# Designing a minibinder against a DUF1902 protein

The target is a DUF1902 domain-containing protein from Phyllobacteriaceae.

Target sequence: MKIVVEAFWDDEAAVWVASDRDQRGVVTEAETIEELQKKLALIVPDLMADTDSGPIEIELITRSFQTVAA

Starting binder: SKKEVIDEQEEVYKDFLKYLEEKGASEETKEKLKELFENFKEAILNSKSTKARRKFLKNVQQLLQEIKKNEPKDVFKEAKEVVRKFLSAAKNQ

Backbone model:
Amino acid sequence: MKIVVEAFWDDEAAVWVASDRDQRGVVTEAETIEELQKKLALIVPDLMADTDSGPIEIELITRSFQTVAA
Amino acid sequence: SKKEVIDEQEEVYKDFLKYLEEKGASEETKEKLKELFENFKEAILNSKSTKARRKFLKNVQQLLQEIKKNEPKDVFKEAKEVVRKFLSAAKNQ
């Protein structure tokens, strides 16, 4: 089973906010992508425990923007 | 319109609250659902606010965790479908 997770950066909170693309209720936040991945590895299996999903592959997609002076 | 989206999800909220009452769900579970609906409305009305969006998303997580820990499995399965409706409605704004 594959779950696609999308993350955006919140400047005010200084965290990445992650949610899954298919609205299964996977939601978490972390200060680094590494921490985010660790949290997802715990949350996703727990949320899917009532489903016979087999192994779960998590695709984490992040998007960031940077403005630079011309 | 934002009002139409909120009105549609209010019916979803009322139906699920009634379902929870019929299932004998805890007061804490019902309170977290009420908080979810209130935070959903703020996220719709303040759709440019990252803070409102984060608060709503955190409340989704808290509701699902509460239900998974304290309610029967059939309630948890229904909760995931209800949450899907709220998340979908919020994403389209």

All structures and outcomes here are computed predictions, not measurements, and real binding may differ.

## 1. R84F

Binder Arg84, on helix 4, hydrogen-bonds to the backbone of target Asp22 and rests against target Gln23. Is R84F favourable or unfavourable for binding?

Favourable, by prediction, and it is carried forward. Phe84 loses the hydrogen bond but stays against Gln23. A flat ring may cover this target loop better than a flexible, charged chain does.

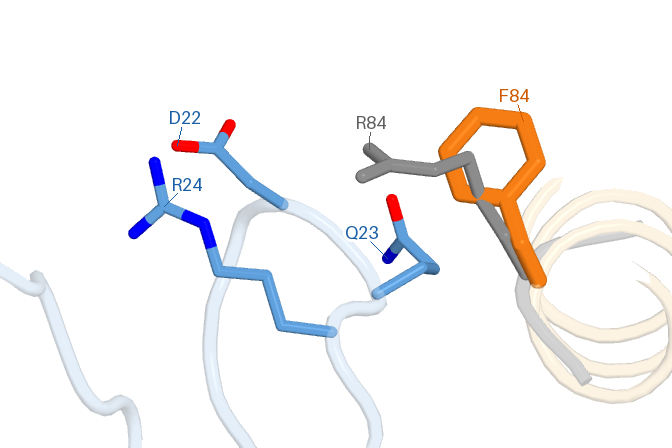
R84F beside target Asp22, Gln23 and Arg24, with the old side chain gray, the new one orange and target residues blue. Only one of the repeated predictions is pictured each time, with dashes for its possible hydrogen bonds; only those that persist from model to model count as bonds in the text.

## 2. L64S, K80L, K91R

Binder Leu64 lies against target Gly25, Lys80 forms a salt bridge with target Asp50, and Lys91 hydrogen-bonds to the backbone of target Arg21. Is this design an improvement or a regression over the best design so far?

A large predicted regression, so it is dropped. No reliable bound arrangement emerges. Serine offers little nonpolar surface and leucine cannot pair with an acid, so either loss could contribute.

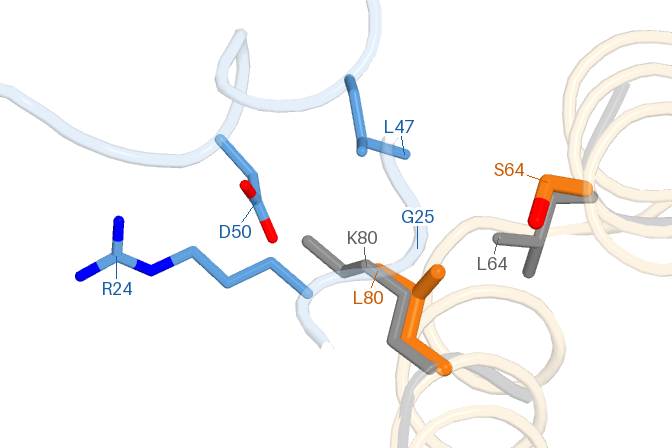
K80L and L64S overlaid on the earlier design's pose, with target Arg24, Gly25, Leu47 and Asp50.

## 3. L57S, K58N, F76L

Binder Leu57 contacts target Phe8, Ser19 and Val27, Lys58 grazes target Val27 and Glu29, and Phe76 meets target Leu47. Do these substitutions favour or disfavour complex formation?

It is strongly disfavoured in the prediction, and none is kept. The binder's placement becomes uncertain. Removing leucine from the target's hydrophobic strand residues is a plausible cause, though it is not tested alone.

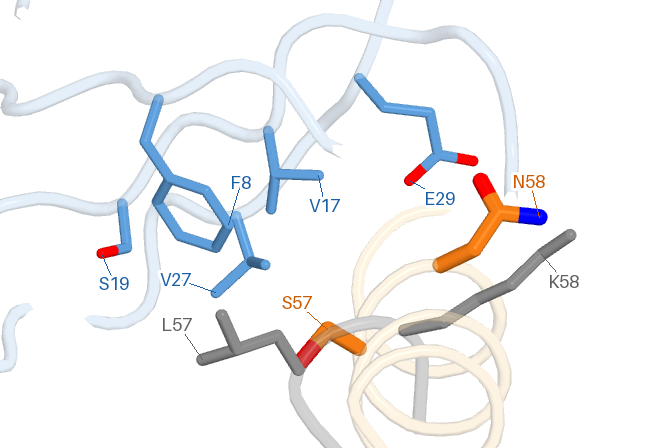
L57S and K58N near target Phe8, Val17, Ser19, Val27 and Glu29.

## 4. Q61H

Binder Gln61, on helix 3, touches target Val27 and hydrogen-bonds to its backbone. Does Q61H reduce how well the binder holds on?

Yes, the predicted hold is reduced, and this design is set aside. His61 keeps both interactions and also reaches target Ile43, so the contacts do not explain the decline.

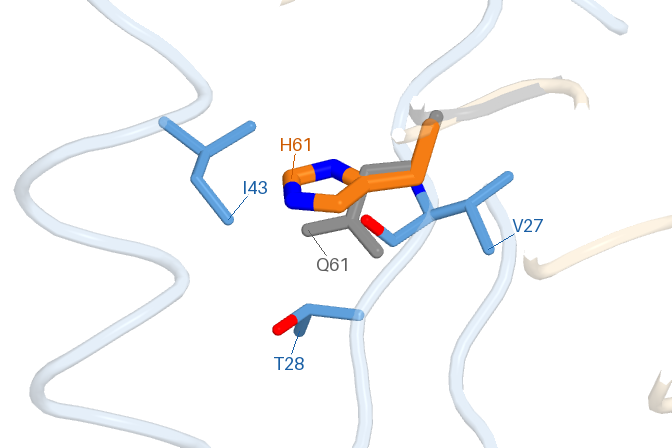
Q61H beside target Val27, Thr28 and Ile43.

## 5. R54Y, K80D, F84H

Binder Arg54 stretches across target Asp10, Ala13, Val15 and Val17 and pairs with Glu29. Binder Lys80 pairs with target Asp50, while Phe84 covers target Gln23. Do these substitutions make the binder stick better?

No, predicted binding is much worse, and the design is discarded. Its new contacts cannot be assigned. Two salt-bridging residues are gone and an acid may now face target Asp50, which suggests a poorer charge match.

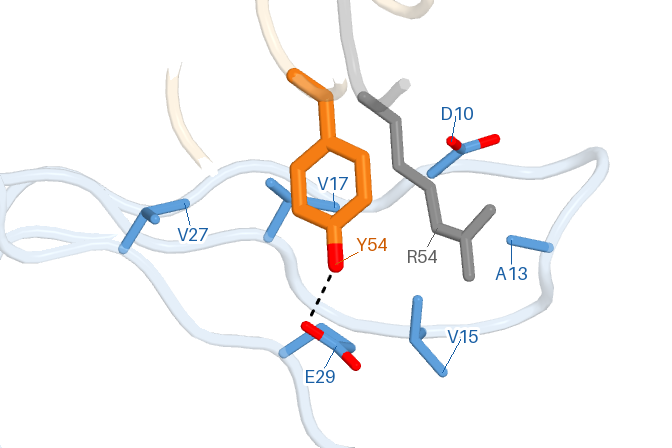
R54Y among target Asp10, Ala13, Val15, Val17, Val27 and Glu29.

## 6. Q62E, Q65K, F84P

Binder Gln62 and Gln65 make no lasting contact with the target, whereas Phe84 leans on target Gln23. How is binding affected by replacing all three?

Very negatively, according to the model, so the best design so far stands. No dependable complex is predicted. Proline is the likeliest suspect, since it removes the aromatic ring and lacks the backbone NH that a helix uses for hydrogen bonding.

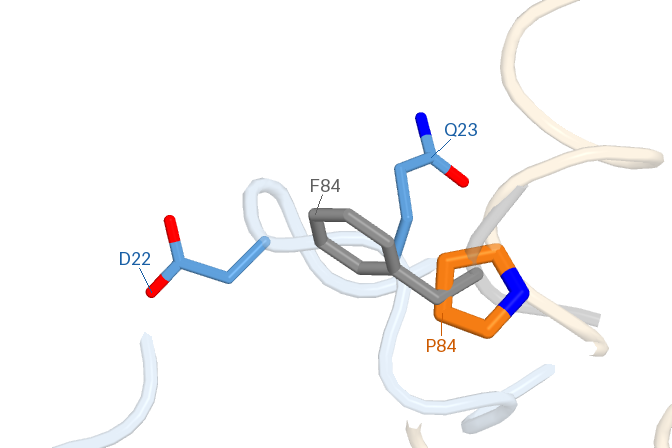
F84P next to target Asp22 and Gln23.

## 7. L87N, S88Y, K91E

On binder helix 4, Leu87 sits against target Gln23, Ser88 brushes the same residue, and Lys91 bonds to the backbone of target Arg21. Are these substitutions favourable or unfavourable?

Highly unfavourable for computed binding, and they are not retained. The model finds no convincing fit. Glutamate cannot replace lysine as a hydrogen-bond donor, asparagine gives up nonpolar surface, and tyrosine may crowd the loop, but their effects cannot be separated.

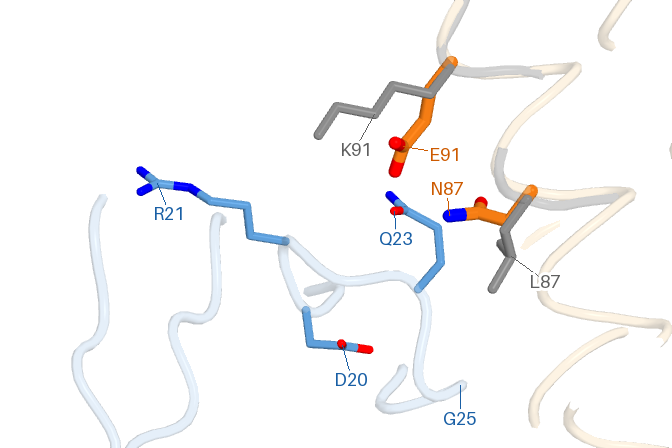
K91E and L87N placed on the earlier design's pose, with target Asp20, Arg21, Gln23 and Gly25.

## 8. Q61W, F84P, L87S

Binder Gln61 contacts target Val27 and bonds to its backbone, while Phe84 and Leu87 both meet target Gln23. Is this design an improvement or a regression?

A steep regression in predicted binding, and it is left behind. How it would dock is unclear. Proline and serine probably weaken the patch facing Gln23, and tryptophan may be too bulky beside Val27.

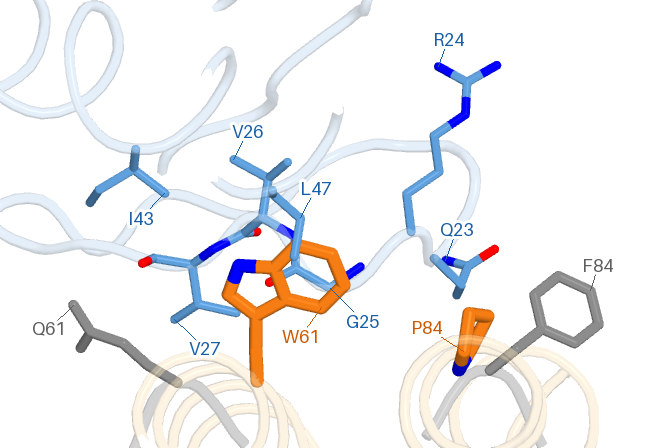
Q61W and F84P superimposed on the earlier design's pose, with target residues including Gln23, Gly25, Val27 and Ile43.

## 9. R54K, F84Y, L87V

Binder Arg54 spans target Asp10, Ala13, Val15 and Val17 and bridges to Glu29, while binder Phe84 and Leu87 touch target Gln23. Is complex formation favoured or disfavoured by these substitutions?

Heavily disfavoured, the model predicts, so all three are rejected. There is no trustworthy structure to inspect. Each substitution stays within a chemical family, which suggests that exact shape, reach or hydrogen bonding matters at one or more of these positions.

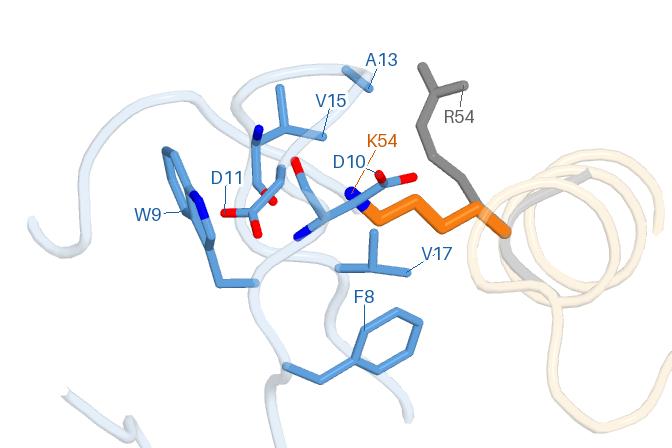
R54K laid onto the earlier design's pose, with target residues including Asp10, Ala13, Val15 and Val17.

## 10. R53V, K80Y, K91S

Binder Arg53 lies along target Phe8, Lys80 pairs with target Asp50, and Lys91 bonds to the backbone of target Arg21. Does replacing them loosen the binder's hold?

Yes, the expected hold is far weaker, and the best design so far is unchanged. The binder finds no clear position. Three long, positive side chains are lost together, probably costing both reach and attraction to this acidic target.

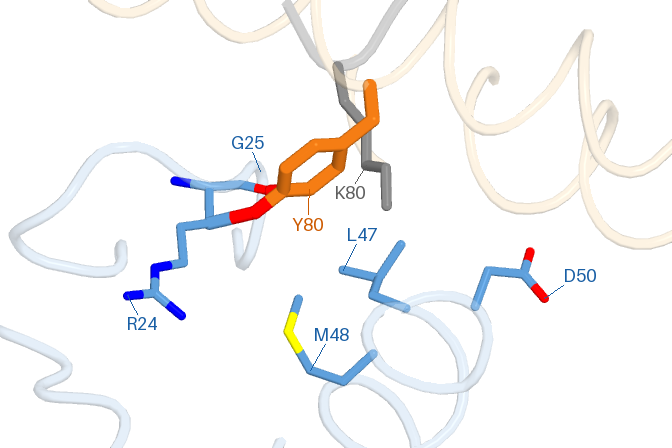
K80Y near target Arg24, Gly25, Leu47, Met48 and Asp50.

## 11. K51Y, L64S, F76I

Binder Lys51 forms a salt bridge with target Glu12, Leu64 covers target Gly25, and Phe76 contacts target Leu47. Does this design stick better?

No, modelled binding is far worse, and it is not taken further. Its bound geometry is unresolved. L64S also appears in design 2, hinting that bulk matters opposite Gly25, although the lost charge or the smaller residue at 76 could also be responsible.

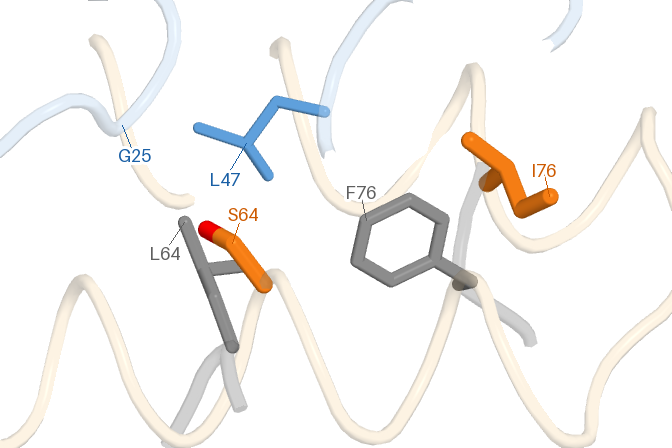
L64S and F76I with target Gly25 and Leu47.

## 12. T50K, R53K, K58R

On binder helix 3, Thr50 and Arg53 rest on target Phe8, and Lys58 only skims target Val27 and Glu29. How do these substitutions affect binding?

Positively, in the prediction, and all three join R84F. Lys50 and Lys53 still contact Phe8, Lys50 adds a hydrogen bond to the backbone of target Trp9, and Arg58 forms a salt bridge with Glu29. Binder Arg54 switches its salt bridge from Glu29 to target Asp10, while binder Leu57 loses contact with Phe8. The added polar pairings may explain the gain, but no single substitution can be credited.

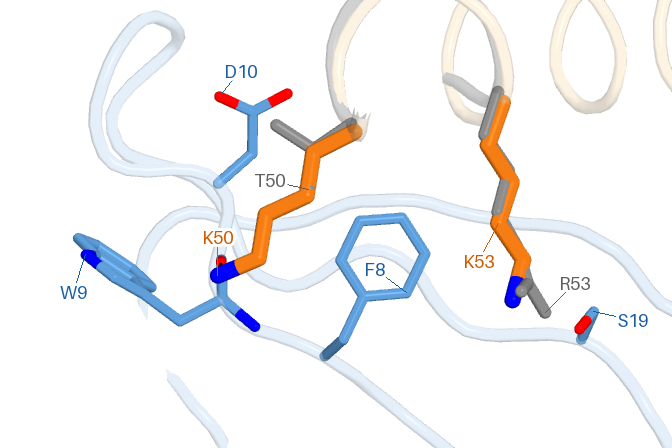
T50K and R53K beside target Phe8, Trp9, Asp10 and Ser19.

## 13. K14E, K51R, K55L

Binder Lys14, on helix 1, and Lys55, on helix 3, have no consistent target contact, while Lys51 lightly touches target Asp10 and Glu12. Is this combination favourable or unfavourable?

Favourable for predicted binding, making it the best design so far. Arg51 makes the same glancing contacts, and Glu14 and Leu55 still have no regular partner on the target. The contacts offer no explanation for the gain.

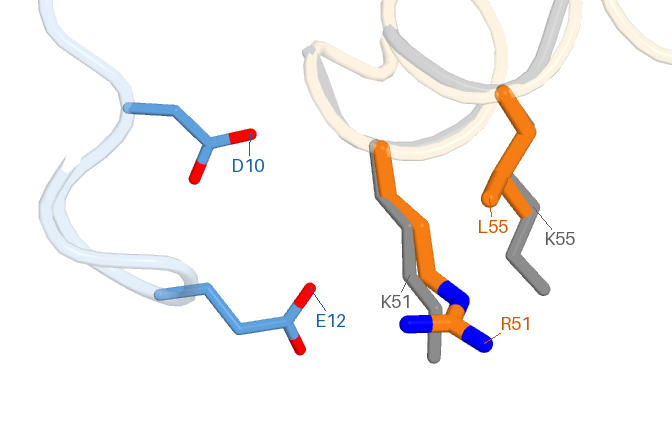
K51R and K55L with target Asp10 and Glu12.

## 14. K50V, R51K, K53A

Binder Lys50 contacts target Phe8 and Asp10 and bonds to the Trp9 backbone. Binder Arg51 grazes target Asp10 and Glu12, and Lys53 lies on Phe8. Is replacing them an improvement or a regression?

A large computed regression, so the previous residues stay. Val50 keeps its packing but loses the hydrogen bond, Lys51 remains marginal, and Ala53 scarcely reaches Phe8, although binder Leu57 regains contact with that ring. This strand probably suits longer side chains at 50 and 53.

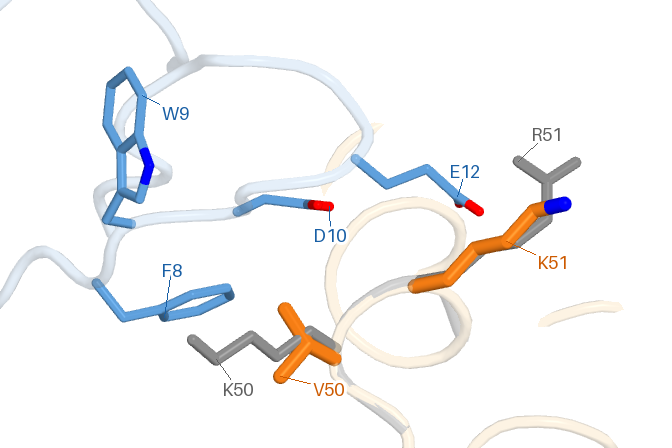
K50V and R51K near target Phe8, Trp9, Asp10 and Glu12.

## 15. Q9G, Q61H, E78Q

Binder Gln9 and Glu78 make no persistent target contact, and Gln61 now touches target Val27 without its earlier hydrogen bond. Do these substitutions favour or disfavour complex formation?

They are predicted to favour it, and all are kept. His61 contacts Val27, bonds to its backbone and reaches target Ile43, and binder Val60 now meets Val27 too. Gly9 and Gln78 gain no stable contacts. Since Q61H alone fares worse in design 4, the gain may depend on the intervening changes or come from its two companions.

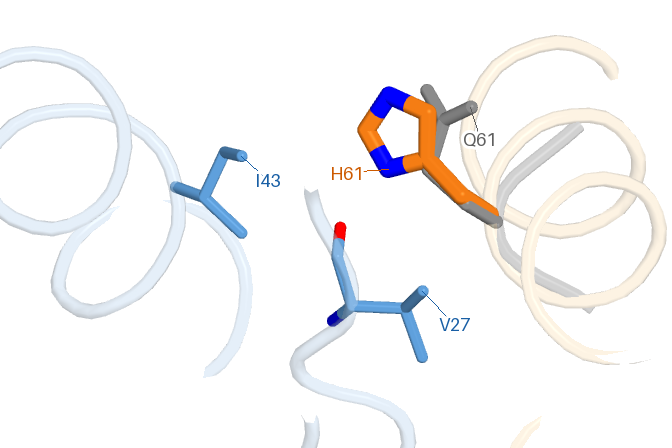
Q61H with target Val27 and Ile43.

## 16. R51K, K80H, L87F

Binder Arg51 now pairs with target Glu12, and Leu87 touches target Gln23. Binder Lys80 lies against target Leu47, bonds to its backbone and bridges to target Asp50. Do these substitutions reduce the binder's hold?

Yes, the predicted hold falls sharply, and none is adopted. The model cannot place this binder with any certainty. Histidine, shorter than lysine and mostly uncharged, probably cannot maintain the Asp50 bridge, though the other substitutions may contribute.

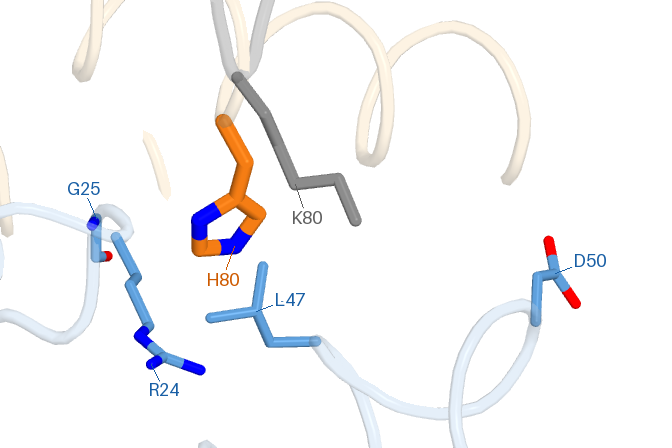
K80H beside target Arg24, Gly25, Leu47 and Asp50.

## Which design is best overall?

Design 15 is predicted to bind far better than the starting binder. It carries Q9G, K14E, T50K, K51R, R53K, K55L, K58R, Q61H, E78Q and R84F.

Final sequence: SKKEVIDEGEEVYEDFLKYLEEKGASEETKEKLKELFENFKEAILNSKSKRAKRLFLRNVHQLLQEIKKNEPKDVFKQAKEVVFKFLSAAKNQ

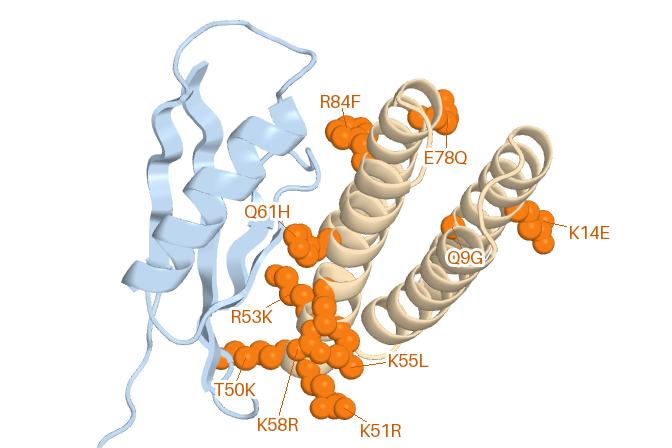
The whole final complex, with the target pale blue, the binder pale orange and side chains that differ from the start as orange spheres.

## What does this target want from a binder?

The predictions favour long, positive side chains on binder helix 3. Lys50 and Lys53 cover target Phe8, with Lys50 also bonding to the Trp9 backbone, while arginines at 51, 54 and 58 engage the target's Asp10, Glu12 and Glu29. Further along, nonpolar Leu57, Val60 and Leu64 cover the region around target Val27 and Gly25. Binder position 61 can bond to the Val27 backbone, but histidine there is not favoured in every setting.

On helix 4, the predictions favour Lys80 against target Leu47 and Asp50, Phe84 and Leu87 against target Gln23, and Lys91 at the backbone of target Arg21. Only Phe84 shows a predicted benefit in isolation.

The models disfavour designs that remove interface salt bridges, shorten binder residues 50 and 53, swap contacting leucines for small polar residues, or put proline at 84. These warnings all come from combined substitutions, so the cost of each remains an inference.